# Nanobody swaps against the p-hydroxyphenylacetate 3-hydroxylase reductase

The target is the reductase component of p-hydroxyphenylacetate 3-hydroxylase from Pseudomonadota.

Target sequence: MFEPSPERFRAALGRFATGVTIVTARAADGAPVGLTANSFNSVSLEPPLVLWSLALRSRALPVFESAAHYAIHVLGVTQQALAQRFASRQADRWAGVAWTPNADGVPLLPDCAAVFECRSRSRYVEGDHVILVAEVLRCRHDGTASPLLYHGGRFYTEHPL

Starting nanobody, numbered sequentially along the chain: QVQLQESGGGLVQSGGSLRLSCAASRNGNVLGTMGWYRQAPGNQRELVASISLSRITNYVDSVKGRFTISRDIAENTVYLQMNSLNPEDTAVYYCKGDTIYNGEKYAYWGKGTQVTVSS

In silico complex, binder last:
């Protein structure tokens, strides 16, 4: 019998390699907010929908529960340090980070493998997370960027078979 | 569509307590900020207390220290504990919840529950 203890469940989840994203928004006071997430997934092509999930205890929840717009950045291999920065508890995560606002005021990070500019569509609480569904208003990608991958608690990039 | 159902109102003597509950339907887009409003005869509906999905609370000054708002996110329910009630608290109390759908805010209201505080 293989009960999903927290340790067993996390170990099993870790066998699923993911990309790494940074999700960004603007707080009510105008400050940029961002966090690293690996829960990104596609939902629909028509309409163009994506999802990600956020822990209910996250300090970012107040921003994302009220944000009408946000952006999801798929990171390339050269951006491991950026991923670690936005996963950390560092108080000054944005010091020295280049960004520009999009048409909706959302911070965009440069040099990413892909960017999805999103309008918040709906959200669903399940267990200790909220699932956030968004419509993609604009997207772009860089076909030359090798992806930043996360597997077994470590970072990797692709190696062709 | 979100439906809100209040309960817990009634008649209570001055100095007493009541606990209001508001359950929102569980199938659909989760409510962000939920709250309680009240309306006494001849008055406009006024905010009493609100609580966000992040559990950030706000209270009107006249109830601070006497009323406490809380929520059970898993049960999609908000509560208002009302202590040290006085006749001026007599009103119909309405539950409100809001959400975002397609970038726009929507508000939903309950039908209200009567609170009567006698001397």
């Amino acid at each position: 019998m293989f009960e999903p203890s927290p340790e067993r469940f996390r170990a099993a989840l870790g066998r699923f390699a993911t990309g790494v994203t940074i999700v960004t928004a603007r707080a009510a006071d105008g400050a940029p907010v961002g966090l690293t997430a690996n829960s990104f997934n596609s939902v629909s092509l028509e309409p163009p929908l994506v999802l990600w999930s956020l822990a209910l205890r996250s300090r970012a929840l107040p921003v994302f529960e009220s944000a009408a717009h946000y952006a999801i950045h798929v990171l390339g291999v050269t951006q491991q340090a950026l991923a670690q920065r936005f996963a950390s508890r560092q108080a000054d995560r944005w010091a020295g980070v280049a960004w520009t606002p999009n048409a909706d005021g959302v911070p965009l990070l440069p040099d990413c493998a892909a960017v999805f500019e999103c309008r918040s569509r709906s959200r669903y609480v399940e267990g200790d997370h909220v699932i956030l569904v968004a419509e993609v208003l604009r997207c772009r990608h860089d076909g030359t960027a090798s992806p930043l991958l996360y597997h077994g608690g470590r970072f990797y990039t692709e190696h062709p078979l | 569509q979100v439906q809100l159902q209040e309960s817990g109102g009634g008649l209570v003597q001055s100095g007493g307590s009541l606990r209001l509950s508001c359950a929102a339907s569980r199938n659909g887009n989760v409510l962000g900020t939920m709250g309680w409003y009240r309306q006494a005869p001849g008055n406009q509906r006024e905010l009493v207390a609100s609580i966000s999905l992040s559990r950030i609370t706000n209270y009107v000054d006249s109830v601070k220290g006497r009323f406490t708002i809380s929520r059970d996110i898993a049960e999609n329910t908000v509560y208002l504990q009302m202590n040290s009630l006085n006749p001026e608290d007599t009103a119909v109390y309405y539950c409100k919840g809001d959400t975002i759908y397609n970038g726009e805010k929507y508000a939903y209201w309950g039908k209200g529950t009567q609170v009567t505080v006698s001397s």

All structures and binding effects here come from computed models of the complex, and none is measured.

## 1. S54->L

The swap S54->L in the binder's CDR2 makes the modelled interaction much weaker than in the starting design, which remains the parent. Serine rests against target P62 and hydrogen-bonds to target E65 through both backbone and side chain. With leucine, no reliable binding pose emerges, perhaps because it is bulkier and lacks the hydroxyl.

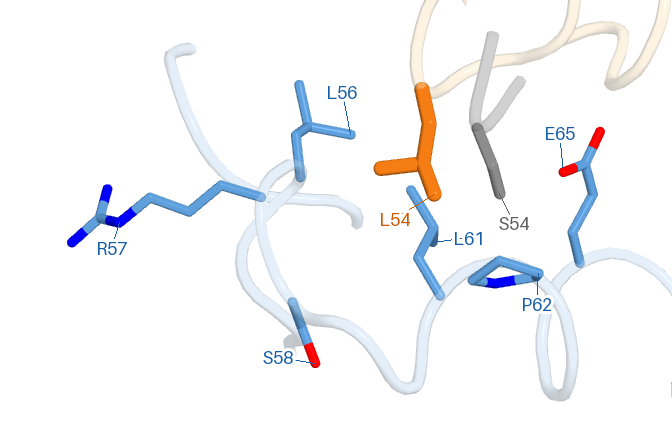
S54->L beside target L61, P62 and E65, with the old side chain gray, the new one orange and target residues blue. These views use one predicted model apiece and draw its polar contacts as dashes; the text counts only contacts that most of the models share.

## 2. L53->P

Next door in CDR2, L53->P also weakens the modelled interaction sharply. Leucine lies against target L61 and E65, and its backbone hydrogen-bonds to E65. Proline restricts the backbone and has no amide hydrogen to donate, which may be why this design cannot be placed confidently.

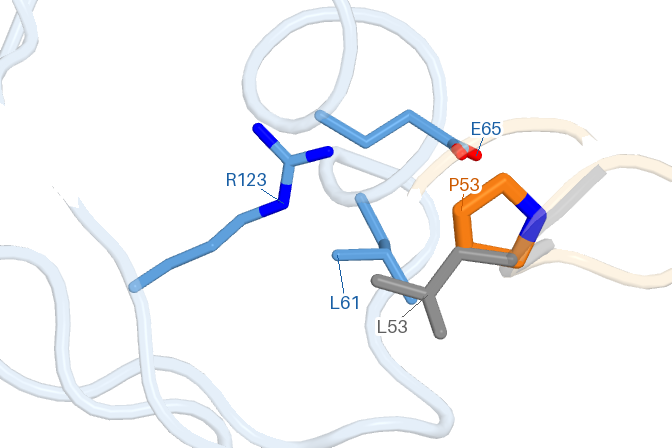
L53->P laid onto the parent's pose, near target L61, E65 and R123.

## 3. L31->E

With L31->E in CDR1, the modelled interaction gets weaker. Leucine only grazes target R123, and glutamate merely brushes target R123 and V125, forming no salt bridge. Meanwhile, binder N29 loses its contact with target S122 and its hydrogen bond to the R123 backbone. A peripheral residue may therefore matter by positioning its neighbours.

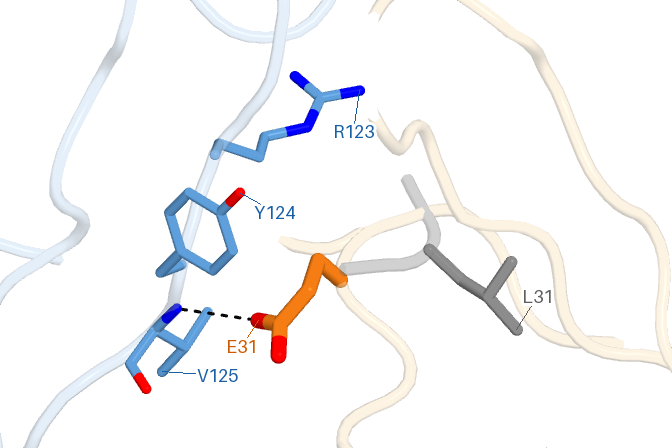
L31->E with target R123, Y124 and V125.

## 4. N102->E

The CDR3 swap N102->E weakens the modelled interaction. Asparagine makes a backbone-to-backbone hydrogen bond with R121 on a target strand. Glutamate bonds to the target S120 backbone instead and forms a salt bridge with R121. The charge pair apparently does not repay the altered backbone arrangement.

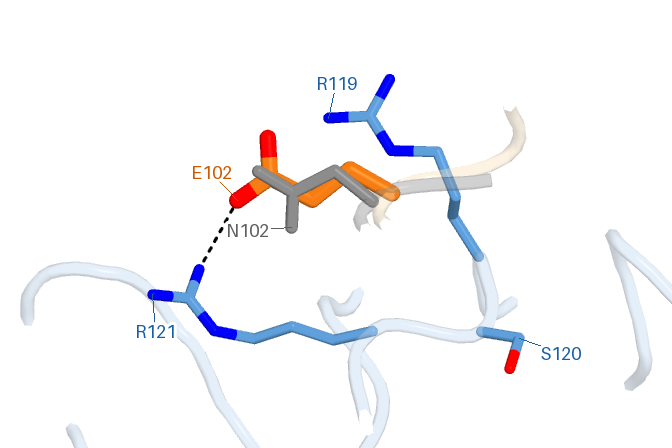
N102->E alongside target R119, S120 and R121.

## 5. G103->S

A weaker modelled interaction follows G103->S in CDR3. Glycine's backbone bond to target S120 gives way to serine touching and hydrogen-bonding with target R119. Elsewhere, binder L53 leaves target L61, and binder I100 leaves target S66. Glycine may permit a loop shape that a side chain disturbs.

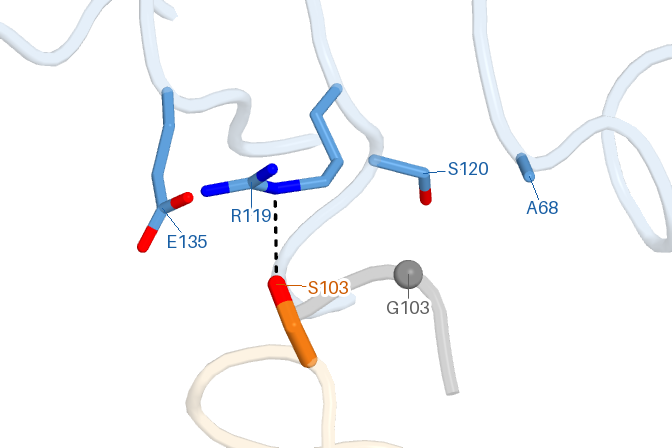
G103->S among target A68, R119, S120 and E135.

## 6. N102->T

The design carrying N102->T has a weaker modelled interaction. Threonine keeps the backbone bond to target R121, but binder Y101 no longer rests against that arginine. Taken with the glutamate result, this suggests that asparagine suits the local shape of CDR3 better than either replacement.

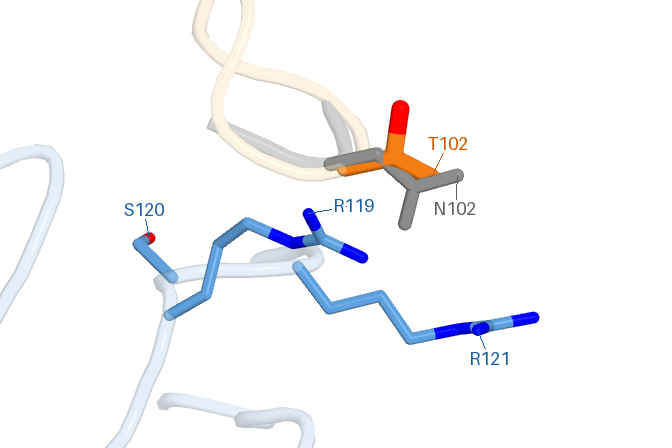
N102->T next to target R119, S120 and R121.

## 7. N29->D

N29->D in CDR1 leaves the modelled interaction about the same, and the starting design stays the parent. Aspartate preserves the contact with target S122 and the bond to the R123 backbone, while adding a salt bridge to R123. The backbone of binder I100 also gains a bond to that arginine. The cost of stripping water from charged groups may offset these additions.

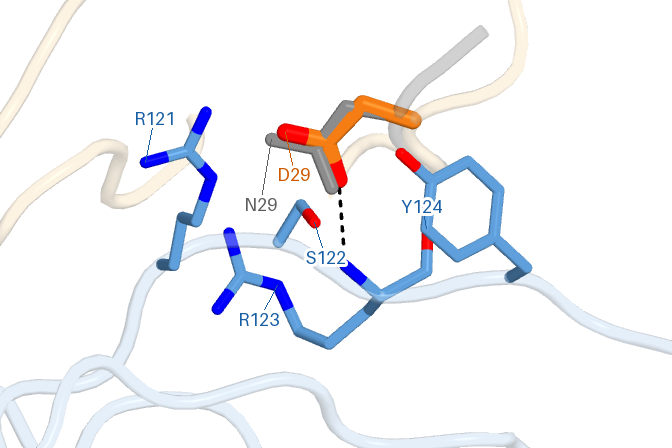
N29->D beside target R121, S122, R123 and Y124.

## 8. L53->N

The modelled interaction becomes far weaker with L53->N. Leucine's contacts with target L61 and E65 are replaced by no dependable pose at all. Asparagine is similar in size and keeps the backbone amide hydrogen, so leucine's nonpolar side chain itself seems important.

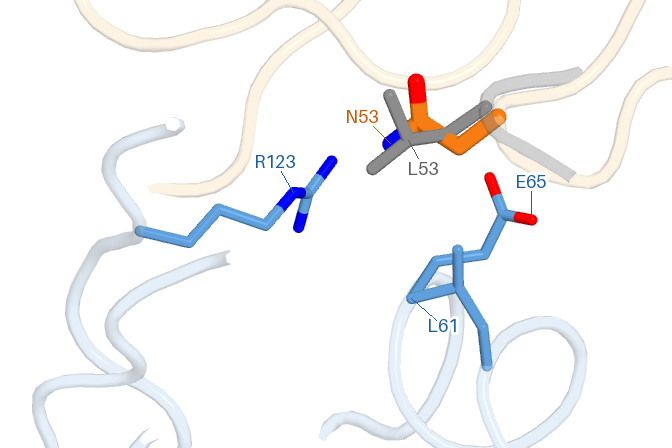
L53->N overlaid on the parent's pose, with target L61, E65 and R123.

## 9. I100->L

I100->L in CDR3 makes the modelled interaction stronger, and this design becomes the parent. Both isomers sit against target S66, so that contact does not explain the gain. Moving the branch point one carbon away from the backbone may let the loop settle more comfortably.

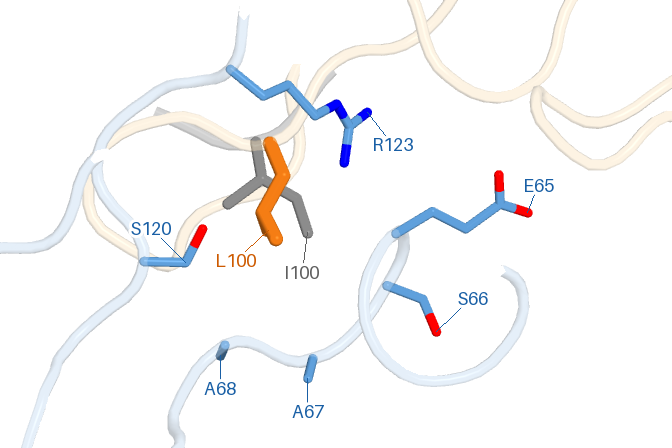
I100->L near target S66, A67, A68 and R123.

## 10. V30->L

On the new parent, V30->L in CDR1 weakens the modelled interaction. Leucine retains valine's backbone bond to target R123 and its contacts with R123 and V125, and also reaches target V130. New contacts link binder G32, I73 and L100 to target E65, L56 and R123, respectively.

However, binder L53 and S54 lose their backbone bonds to target E65, and S54 comes off target P62. The larger side chain seems to shift the binder at the expense of CDR2.

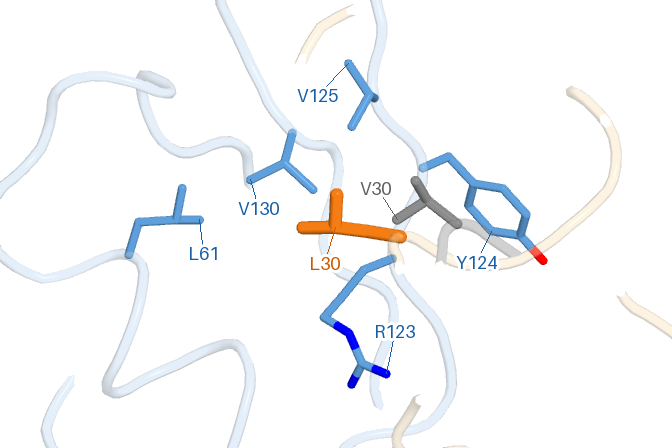
V30->L with target L61, R123, V125 and V130.

## 11. L100->F

The modelled interaction gets weaker with L100->F. The ring gives up target S66 for A68, S120 and R123. Binder Y101 gains a hydrogen bond to target R121, but binder N102 loses the backbone bond it makes to target S120 in this parent. The extra bulk probably disturbs how CDR3 meets the strand.

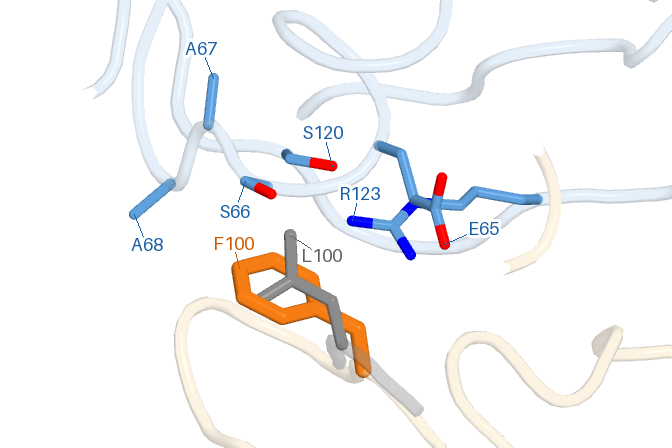
L100->F among target S66, A68, S120 and R123.

## 12. S54->T

S54->T greatly weakens the modelled interaction. Like serine in this parent, threonine touches target L61 and P62, but the backbone bond to target E65 disappears. Binder I56 also loses target P62, while binder L100 picks up target A67. Because the hydroxyl survives, the added methyl group is the likely problem, pointing to little room beside the helix.

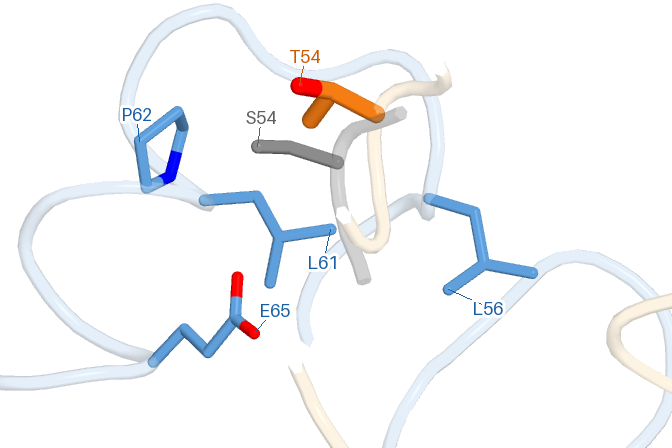
S54->T beside target L56, L61, P62 and E65.

## 13. G103->D

After G103->D, the modelled interaction is much weaker. Glycine pairs with the backbone of target S120, whereas the aspartate design finds no trustworthy placement. As with serine, lost backbone freedom is a plausible cause, and charge may add to the cost.

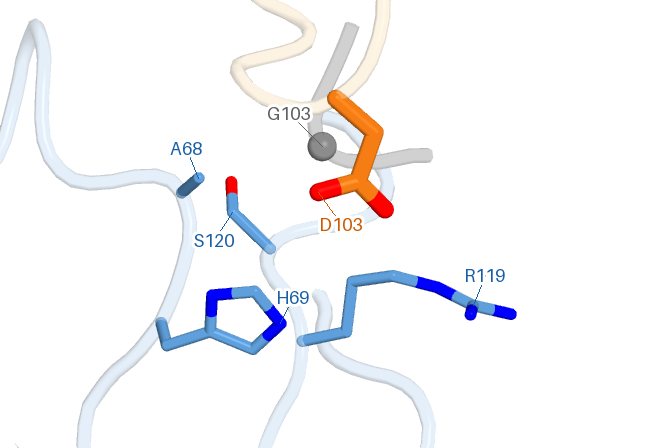
G103->D laid onto the parent's pose, near target A68, H69, R119 and S120.

## 14. L53->H

L53->H yields a far weaker modelled interaction. In this parent, leucine leans on target E65 and bonds to it through the backbone. With histidine the pose is too uncertain to read contacts from, but a polar ring appears to be another poor substitute for leucine's aliphatic shape.

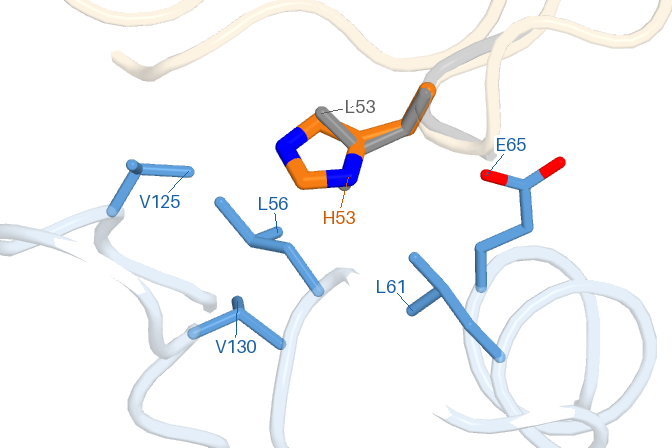
L53->H superimposed on the parent's pose, with target L61, E65, V125 and V130.

## 15. S54->L

Made in the parent carrying L100, S54->L again leaves the modelled interaction much weaker. Serine fits against target L61 and P62 with a backbone bond to E65, while leucine once more gives no convincing pose. The change in CDR3 does not appear to relax the size limit here.

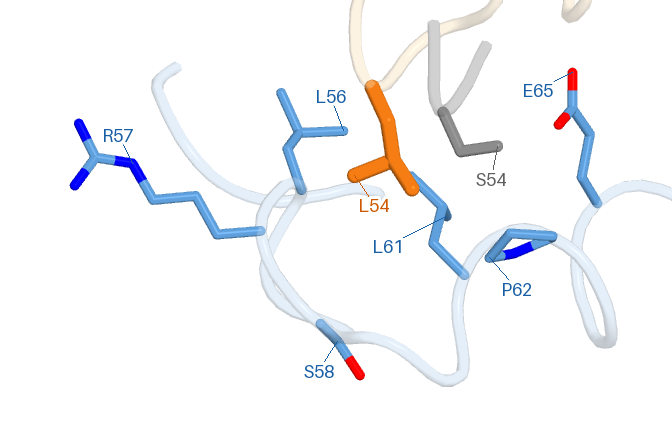
S54->L near target L56, L61, P62 and E65.

## 16. T99->Q

With T99->Q in CDR3, the modelled interaction gets stronger, and the swap is kept. Threonine only skims target R123, and glutamine has no consistent target contact. Yet binder N29 gains a hydrogen bond to R123, and binder L100 now rests against that arginine and bonds to it through its backbone. Binder Y101 loses target S122. The benefit is probably indirect, through the shape of the loop.

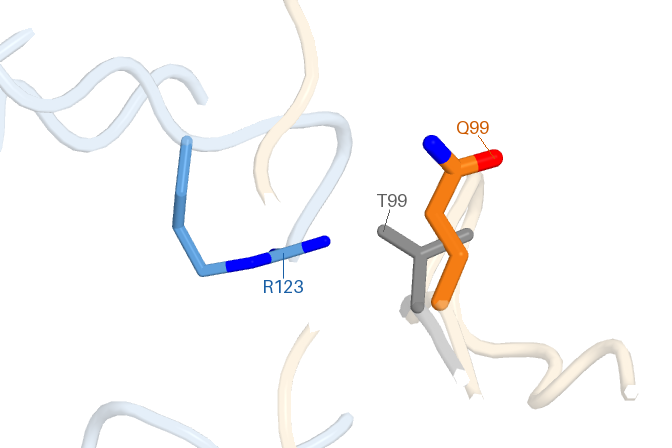
T99->Q with target R123.

## What this target wants from a binder

The best design carries I100->L and T99->Q. Its modelled interaction is much stronger than that of the starting nanobody, and its interface is predicted with confidence.

Final sequence: QVQLQESGGGLVQSGGSLRLSCAASRNGNVLGTMGWYRQAPGNQRELVASISLSRITNYVDSVKGRFTISRDIAENTVYLQMNSLNPEDTAVYYCKGDQLYNGEKYAYWGKGTQVTVSS

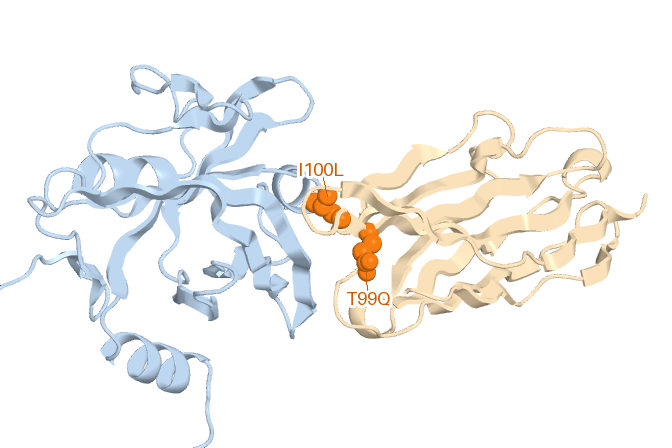
The final complex, with the target pale blue, the binder pale orange and the side chains from T99->Q and I100->L as orange spheres.

At the target helix around P62 and E65, the predictions favor an aliphatic leucine at binder position 53 and a small serine at 54, both bonding to E65 through their backbones. Nonpolar binder I56 lies against target P62.

Along the target strand from S120 to V125, they favor backbone pairing by binder V30, N102 and G103: a compact valine, an asparagine and a flexible glycine. Binder Y101 and framework I73 add aromatic and aliphatic contact with target R121 and V125, respectively. Around target R123, binder position 29 accepts asparagine or aspartate, position 100 does better with leucine than with isoleucine or phenylalanine, and glutamine at 99 seems to help indirectly.

The predictions disfavor proline or polar residues at binder position 53, extra bulk at 30, 54 or 103, glutamate at 31, and glutamate or threonine at 102. Added salt bridges bring no predicted gain in these designs, and new contacts do not compensate when the existing backbone bonds to the helix or strand are lost.